The target is an EFR1 family ferrodoxin from Eubacteriales, possibly a single domain of it.

Target sequence: MLFYFTGTGNSLFVARQIEEHPISIPQVIHQENLEFSAERIGVAAPIYGHEVPPMVKEFLKRGTFHTDYFYMVLTYGNRHGGAAELAKQLCDECGIAVRYINVIQMVDNWLPGFVKRYARPRRFD

Starting nanobody, numbered sequentially along the chain: QVQLQESGGGLVQAGSSLRLACAATGSTISNRAVGWYRQAPGKQRGMVAIILTSGSPNYADSVKGRFTISRDNAKNTVYLQMNSLKPEDTATYYCHAADPGRRTVVGGAGGYWGQGTQVTVSS

Predicted complex (target, then binder):
């Protein structure tokens, strides 16, 4: 089960490499009850100034997740410094034990098929 | 406090069925998400199935279509029906009852665990 937020399509493109039918955060965020269960639950989102978008922050704060493995995939164009650490801190504040964060550079927004030269995975126990 | 007791494990041939039961005492589990987890020797413990308080189930990909989790709140018991068993299903199976309320649970953190029941599937 993989949720996504996308501005330019880069995060959706990456999400579709992991999951055939990822779930749009904007399409579910208006629900009163955000409760989900799956063997693996992930969130794919862009980074704007080292942080995830406000709607992604709201989703993580309001969501209830029952899973064996929670992960995040973050996309950026030019800078990513501290993004994984800030996302980990956000998950901790939300009570989410994130196991894996990957930060992926997207160098050409109109050609999302030409994805990343740099991936920066972080694993947490 | 909740005490969980698994039963229904055993040695069976591939293609057989088993039904595991997780009976709870001390307190109700009707207000808890309940999961079955399994651990084979030398492997990490992994999720098999979870049933939410709503009755909504979810399954690991390796068991979808073969296993069914169910809940009987009147008996304070959760079941795992395991059909078409494979040698890869050989493991100790553990029941887990999550803490009640709106907490995110990763890897069965917190809550209460049973002592496990052995399932062995021979080819």
């Amino acid at each position: 089960m993989l949720f996504y937020f996308t501005g330019t399509g880069n995060s959706l493109f990456v999400a579709r490499q992991i999951e055939e039918h990822p779930i749009s955060i904007p399409q579910v965020i208006h629900q009163e009850n955000l409760e989900f269960s799956a063997e693996r639950i992930g969130v794919a989102a862009p980074i704007y100034g080292h942080e995830v978008p406000p709607m992604v922050k709201e989703f993580l704060k309001r969501g209830t997740f029952h899973t064996d493995y929670f992960y995040m995939v973050l996309t950026y164009g030019n800078r990513h410094g501290g993004a994984a650490e800030l996302a980990k801190q956000l998950c901790d504040e939300c009570g989410i034990a994130v196991r894996y964060i990957n930060v992926i550079q997207m160098v050409d927004n109109w050609l999302p098929g030409f994805v990343k030269r740099y991936a920066r995975p972080r694993r947490f126990d | 406090q909740v005490q969980l007791q698994e039963s229904g494990g055993g040695l069976v041939q591939a293609g057989s069925s088993l039904r595991l039961a997780c009976a709870a005492t001390g307190s109700t589990i009707s207000n808890r998400a309940v999961g079955w987890y399994r651990q084979a020797p030398g492997k990490q413990r992994g999720m098999v199935a979870i049933i939410l308080t709503s009755g909504s189930p979810n399954y690991a990909d390796s068991v979808k279509g073969r296993f069914t989790i169910s809940r009987d709140n009147a008996k304070n018991t959760v079941y795992l029906q395991m059909n078409s068993l494979k040698p890869e299903d050989t493991a100790t199976y553990y029941c887990h009852a999550a803490d009640p309320g709106r907490r995110t649970v990763v890897g069965g953190a917190g809550g209460y665990w049973g002592q496990g029941t052995q399932v062995t599937v021979s080819s």

All structures here, and all verdicts on whether a change strengthens, weakens or maintains binding, come from computation rather than measurement.

The first mutant has leucine in place of Arg103 and isoleucine in place of Thr104, both in the binder's CDR3. Arg103 only grazes the target's Thr64, while Thr104 rests against its Phe65 and Ile96. The pair is computed to be strongly unfavorable. No reliable pose emerges, so neither change can be singled out, and the starting design remains the incumbent.

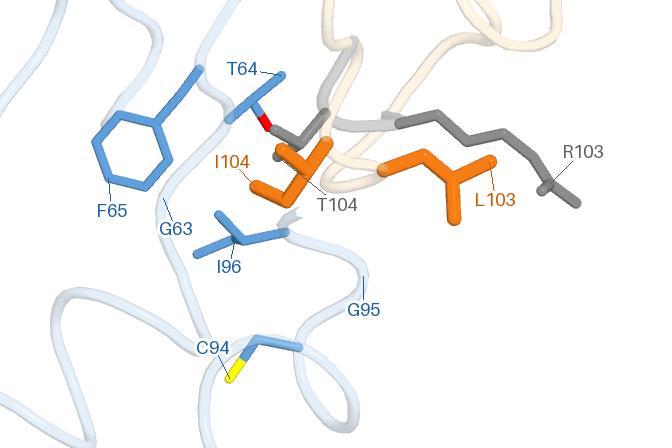
Leucine at 103 and isoleucine at 104 near target Thr64, Phe65 and Ile96, with old side chains gray, new ones orange and target residues blue. Only one of the repeated predictions is pictured each time, with dashes for its possible hydrogen bonds; some don't hold up in repeat predictions, and the text doesn't count them.

In CDR2, the next mutant puts tyrosine in place of Leu52, which lies against the target's Glu35, Ser37 and His66. It ranks far worse, and the binder cannot be placed with confidence. A rigid phenol ring may be too bulky for the space leucine fills.

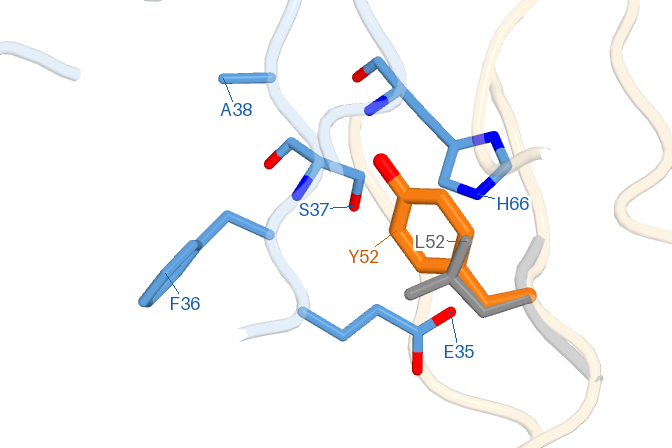
Tyrosine at 52, overlaid on the earlier pose, with target Glu35, Ser37 and His66.

Glutamine in place of Ala33 alters CDR1, where alanine's methyl group meets the target's His66. This is predicted to be very damaging. There is no trustworthy pose to inspect, but so close an approach probably leaves little room for a longer side chain.

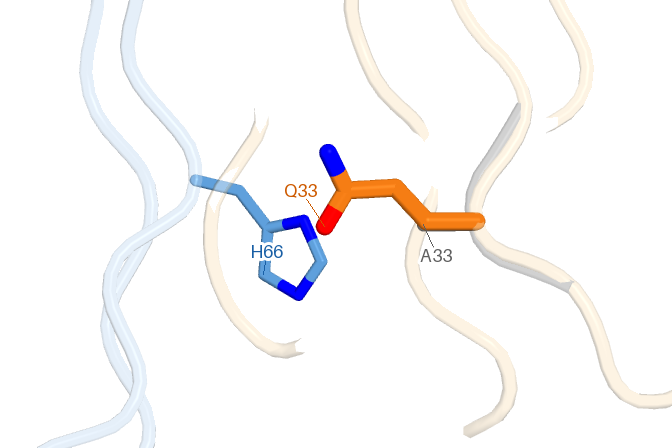
Glutamine at 33, overlaid on the earlier pose, beside target His66.

Phenylalanine in place of Leu52 comes with isoleucine in place of CDR3's Arg102. The leucine contacts target Glu35, Ser37 and His66, and the arginine brushes target Thr64. The mutant ranks much worse, with no dependable pose. The tyrosine result casts suspicion on the aromatic ring, though the change at 102 may also contribute.

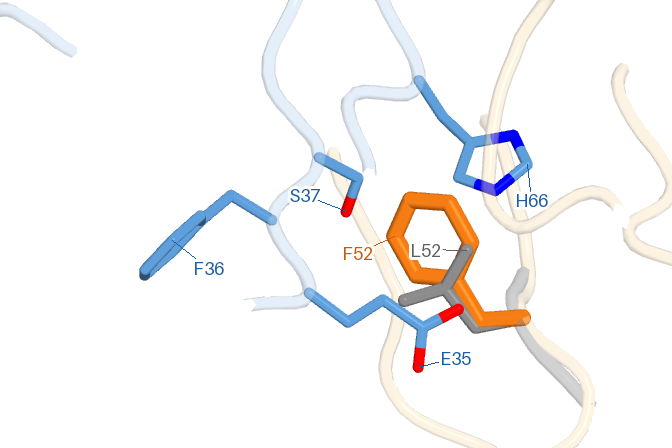
Phenylalanine at 52, overlaid on the earlier pose, with target Glu35, Phe36, Ser37 and His66.

Glycine in place of Thr104 removes the side chain that leans on the target's Phe65 and Ile96. The change is predicted to be helpful, and this mutant becomes the incumbent. Gly104 itself only skims target Thr64 and His66, but the binder's Arg102 now lies along target Arg62 and forms hydrogen bonds involving the backbone at target Lys61 and Thr64. Meanwhile the binder's Val105 loses its backbone hydrogen bonds to target Phe65 and Thr67, and Leu52 leaves target Ser37. Glycine tolerates backbone angles that other residues resist, so it probably lets CDR3 settle differently.

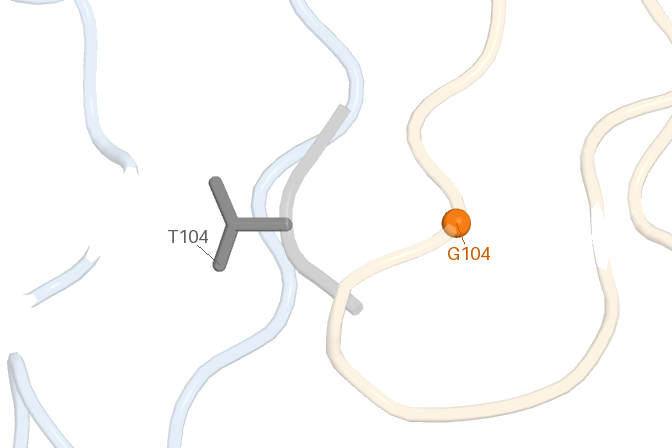
Glycine in place of Thr104, with the old binder overlaid on the new pose and no target residue near enough to draw.

Next comes histidine in place of Ile50, a CDR2 residue nestled against the target's Ser37 and His66. This one ranks worse. His50 keeps the His66 contact and adds a hydrogen bond to Ser37, while the binder's Asn58 loses touch with target Ala38. The new bond may not repay the cost of burying a polar ring where an aliphatic group sat.

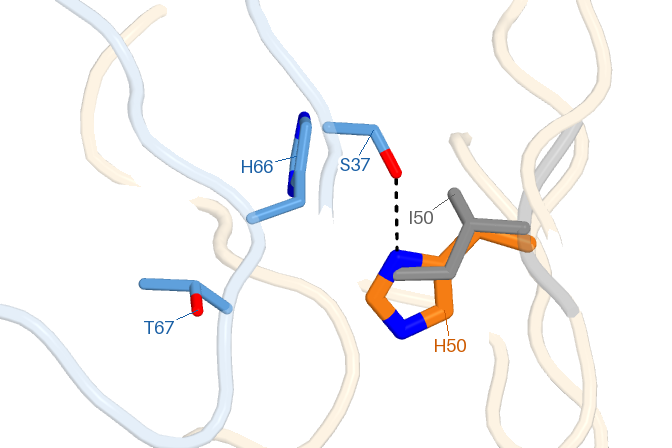
Histidine at 50 with target Ser37, His66 and Thr67.

Another mutant combines valine in place of Ile50 with isoleucine in place of Gly104. Ile50 touches the target's Ser37 and His66, and Gly104 lightly meets its Thr64 and His66. Together they are computed to be unfavorable. The pose shifts, with Val50 keeping only Ser37 and Ile104 settling on target Phe65, Gly95 and Ile96. The binder's Leu52 gains target Phe36 and Ser37, but Arg102 lets go of target Lys61 and Arg62. A branched residue at 104 plausibly undoes the freedom glycine gave, although this pair cannot establish that.

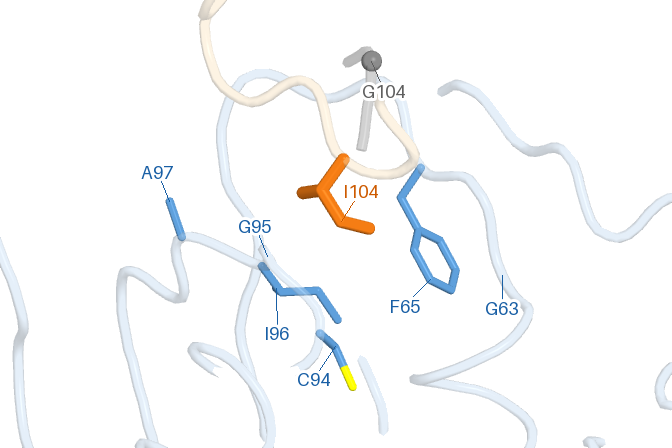
Isoleucine at 104 near target Phe65, Gly95 and Ile96, with the old binder overlaid on the new pose.

Valine in place of Ala33 is paired with valine in place of Arg102. The alanine abuts the target's His66, and the arginine engages its Lys61, Arg62 and Thr64. The prediction is that this is severely harmful, and no convincing pose is found. Crowding at 33 or the loss of arginine's reach and polar groups could each be responsible.

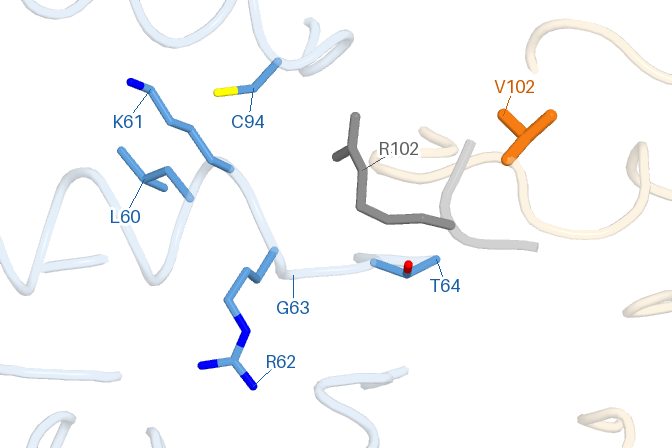
Valine at 102 with target Lys61, Arg62 and Thr64.

Within CDR3, leucine in place of Pro100 accompanies isoleucine in place of Gly104. The proline has no lasting contact with the target, and the glycine has only its light touch on target Thr64 and His66. The mutant ranks worse than the incumbent. Leu100 finds no steady partner, while Ile104 again sits on target Phe65, Gly95 and Ile96. In the shifted pose, the binder's Thr53 gains a hydrogen bond to target Glu35, and Arg102 loses its hold on target Lys61, Arg62 and Thr64. Isoleucine at 104 is the recurring feature, suggesting that hydrophobic packing there is worth less than a pliable backbone.

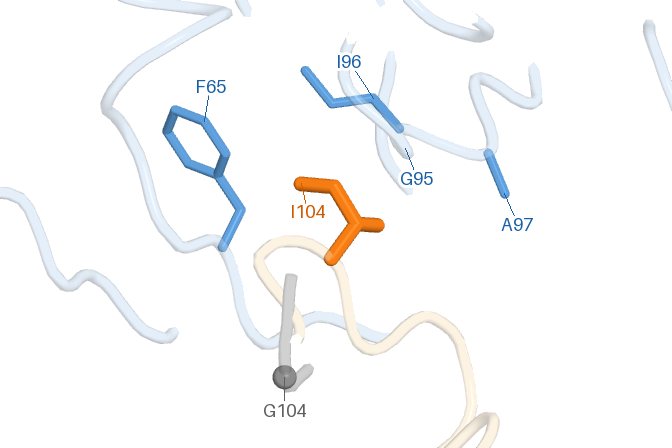
Isoleucine at 104 beside target Phe65, Gly95, Ile96 and Ala97, with the old binder overlaid on the new pose.

Serine in place of Leu52 shortens a side chain that, in the incumbent, covers the target's Glu35 and His66. It is computed to be highly unfavorable, leaving the pose uncertain. Since a small polar residue fares as poorly as the aromatics, the site seems to need both leucine's size and its nonpolar surface.

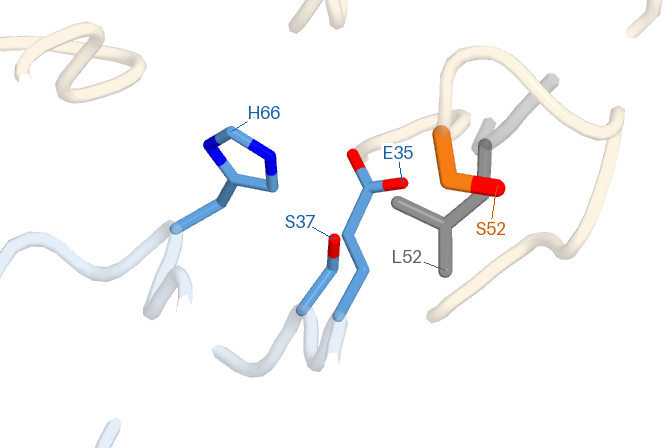
Serine at 52 with target Glu35, Ser37 and His66.

The next mutant carries proline in place of Ala33 and alanine in place of CDR2's Thr53. Ala33 sits on the target's His66, and Thr53 makes glancing contact with its Glu35. It ranks far worse. Pro33 still meets His66, Ala53 has no steady contact, and the binder's Arg103 gains a hydrogen bond to the backbone of target Lys61. These contacts do not explain so large a drop; proline may strain the CDR1 backbone.

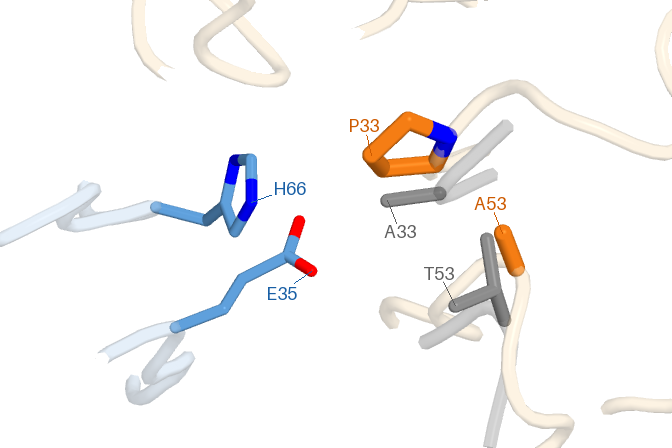
Proline at 33 and alanine at 53 with target Glu35 and His66.

Lysine in place of Leu52 is tried with tyrosine in place of Asn58, also in CDR2. The leucine lies on target Glu35 and His66, while the asparagine contacts target Ser37 and Ala38 and hydrogen-bonds to the Ser37 backbone. The combination is predicted to be heavily damaging and yields no credible pose. Lysine might in principle pair with Glu35, but it gives up leucine's branched shape, and tyrosine removes Asn58's compact amide. Either loss could matter.

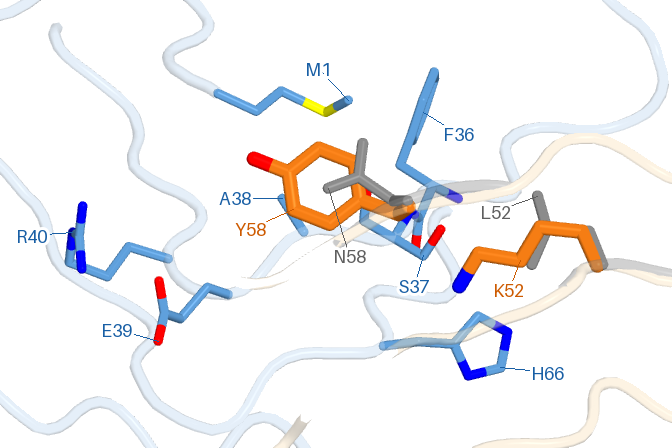
Lysine at 52 and tyrosine at 58, overlaid on the earlier pose, with target Phe36, Ser37, Ala38 and His66.

Back in CDR3, leucine in place of Arg102 joins isoleucine in place of Val105. Arg102 holds the target's Lys61, Arg62 and Thr64, whereas Val105 is only loosely in touch with its Thr64, Phe65 and His66. This mutant ranks much worse, and its placement is unresolved. Aliphatic replacements at 102 keep faring badly, which suggests a preference for a long polar side chain, but each has had a companion change.

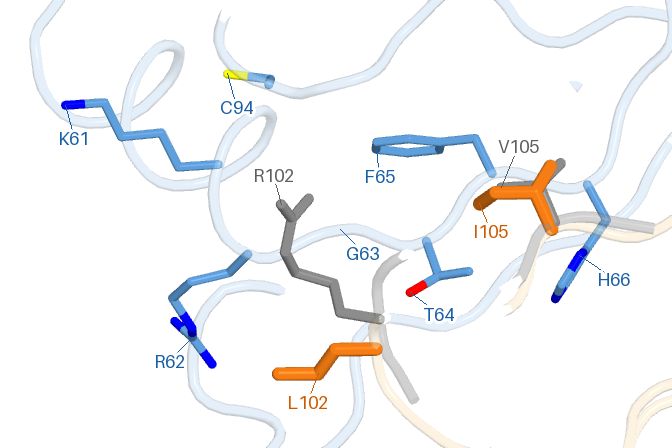
Leucine at 102 and isoleucine at 105, overlaid on the earlier pose, along target Lys61 to His66.

Valine in place of Ile50 now appears with serine in place of CDR3's Ala98. Ile50 rests on the target's Ser37 and His66, and Ala98 has no stable target contact. The pair is predicted to be advantageous and becomes the incumbent. Val50 retains Ser37, and Ser98 just reaches His66. As the pose shifts, the binder's Leu52 gains target Phe36 and Ser37, its framework Met47 trades target Glu39 for Thr67, and Arg102 releases target Lys61 and Arg62.

The smaller valine may let CDR2 sit closer, but the credit cannot be divided. These same rearrangements occurred when Val50 was paired with Ile104, so that earlier setback more likely came from Ile104 than from losing Arg102's contacts.

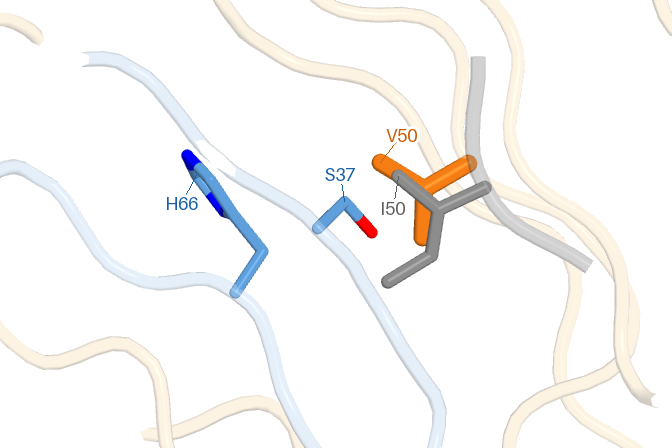
Valine at 50 with target Ser37 and His66.

Further along CDR3, a mutant has isoleucine in place of Val106 and asparagine in place of Gly107. Val106 lies against the target's Ala97 and Arg99, and Gly107 hydrogen-bonds to its Thr67, backbone to backbone. This ranks better and takes over as the incumbent. Ile106 packs against target Thr64 and His66 and pairs its backbone with target Phe65 and Thr67, while Asn107 contacts target Thr67 and Asp68. The binder's Asp61 regains a salt bridge with target Arg40 and Met47 returns to target Glu39, though Thr53 loses its hydrogen bonds to target Glu35.

Ile106 now makes the backbone bonds that Val105 made at the start, so the loop appears to have slid by one residue. Isoleucine favors an extended backbone and may suit this strand-like pairing, though neither change was tried alone.

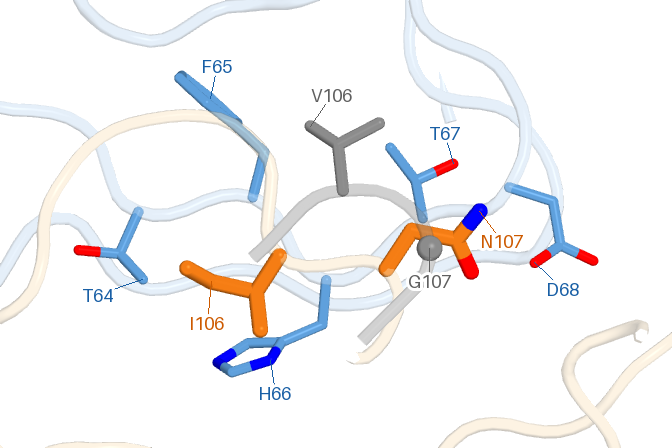
Isoleucine at 106 and asparagine at 107 along target Thr64 to Asp68, with the old binder overlaid on the new pose.

This incumbent is the best design overall, carrying Val50, Ser98, Gly104, Ile106 and Asn107. It ranks far better than the start, and its interface is predicted with confidence.

Final sequence: QVQLQESGGGLVQAGSSLRLACAATGSTISNRAVGWYRQAPGKQRGMVAVILTSGSPNYADSVKGRFTISRDNAKNTVYLQMNSLKPEDTATYYCHASDPGRRGVINGAGGYWGQGTQVTVSS

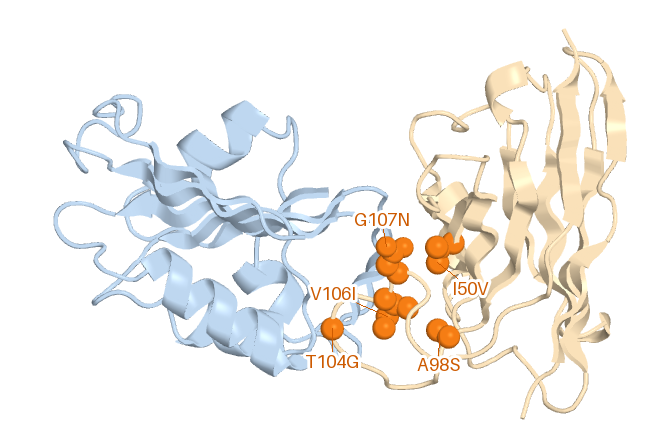
The final complex, with the target pale blue, the binder pale orange and side chains that differ from the start as orange spheres.

The predictions favor a binder that surrounds the target's His66 with small or medium nonpolar side chains: alanine at 33, valine at 50, leucine at 52 and isoleucine at 106. They also favor a CDR3 that pairs its backbone with the target's, as Gly104 does with Gly63 and Phe65, Val105 with Gly95, and Ile106 with Phe65 and Thr67. Val105 adds hydrophobic packing on target Phe70 and Ile96. Around this core, the favored design keeps Asn58 on target Ser37, Met47 on target Ala38 and Glu39, Asp61 opposite target Arg40, Asn107 beside target Asp68, and Arg102 near target Thr64.

The changes to avoid, on these predictions, are larger residues at 33, aromatic or polar residues at 52, histidine at 50 and branched residues at 104. Aliphatic residues at 102 also look risky, though that evidence comes only from paired changes.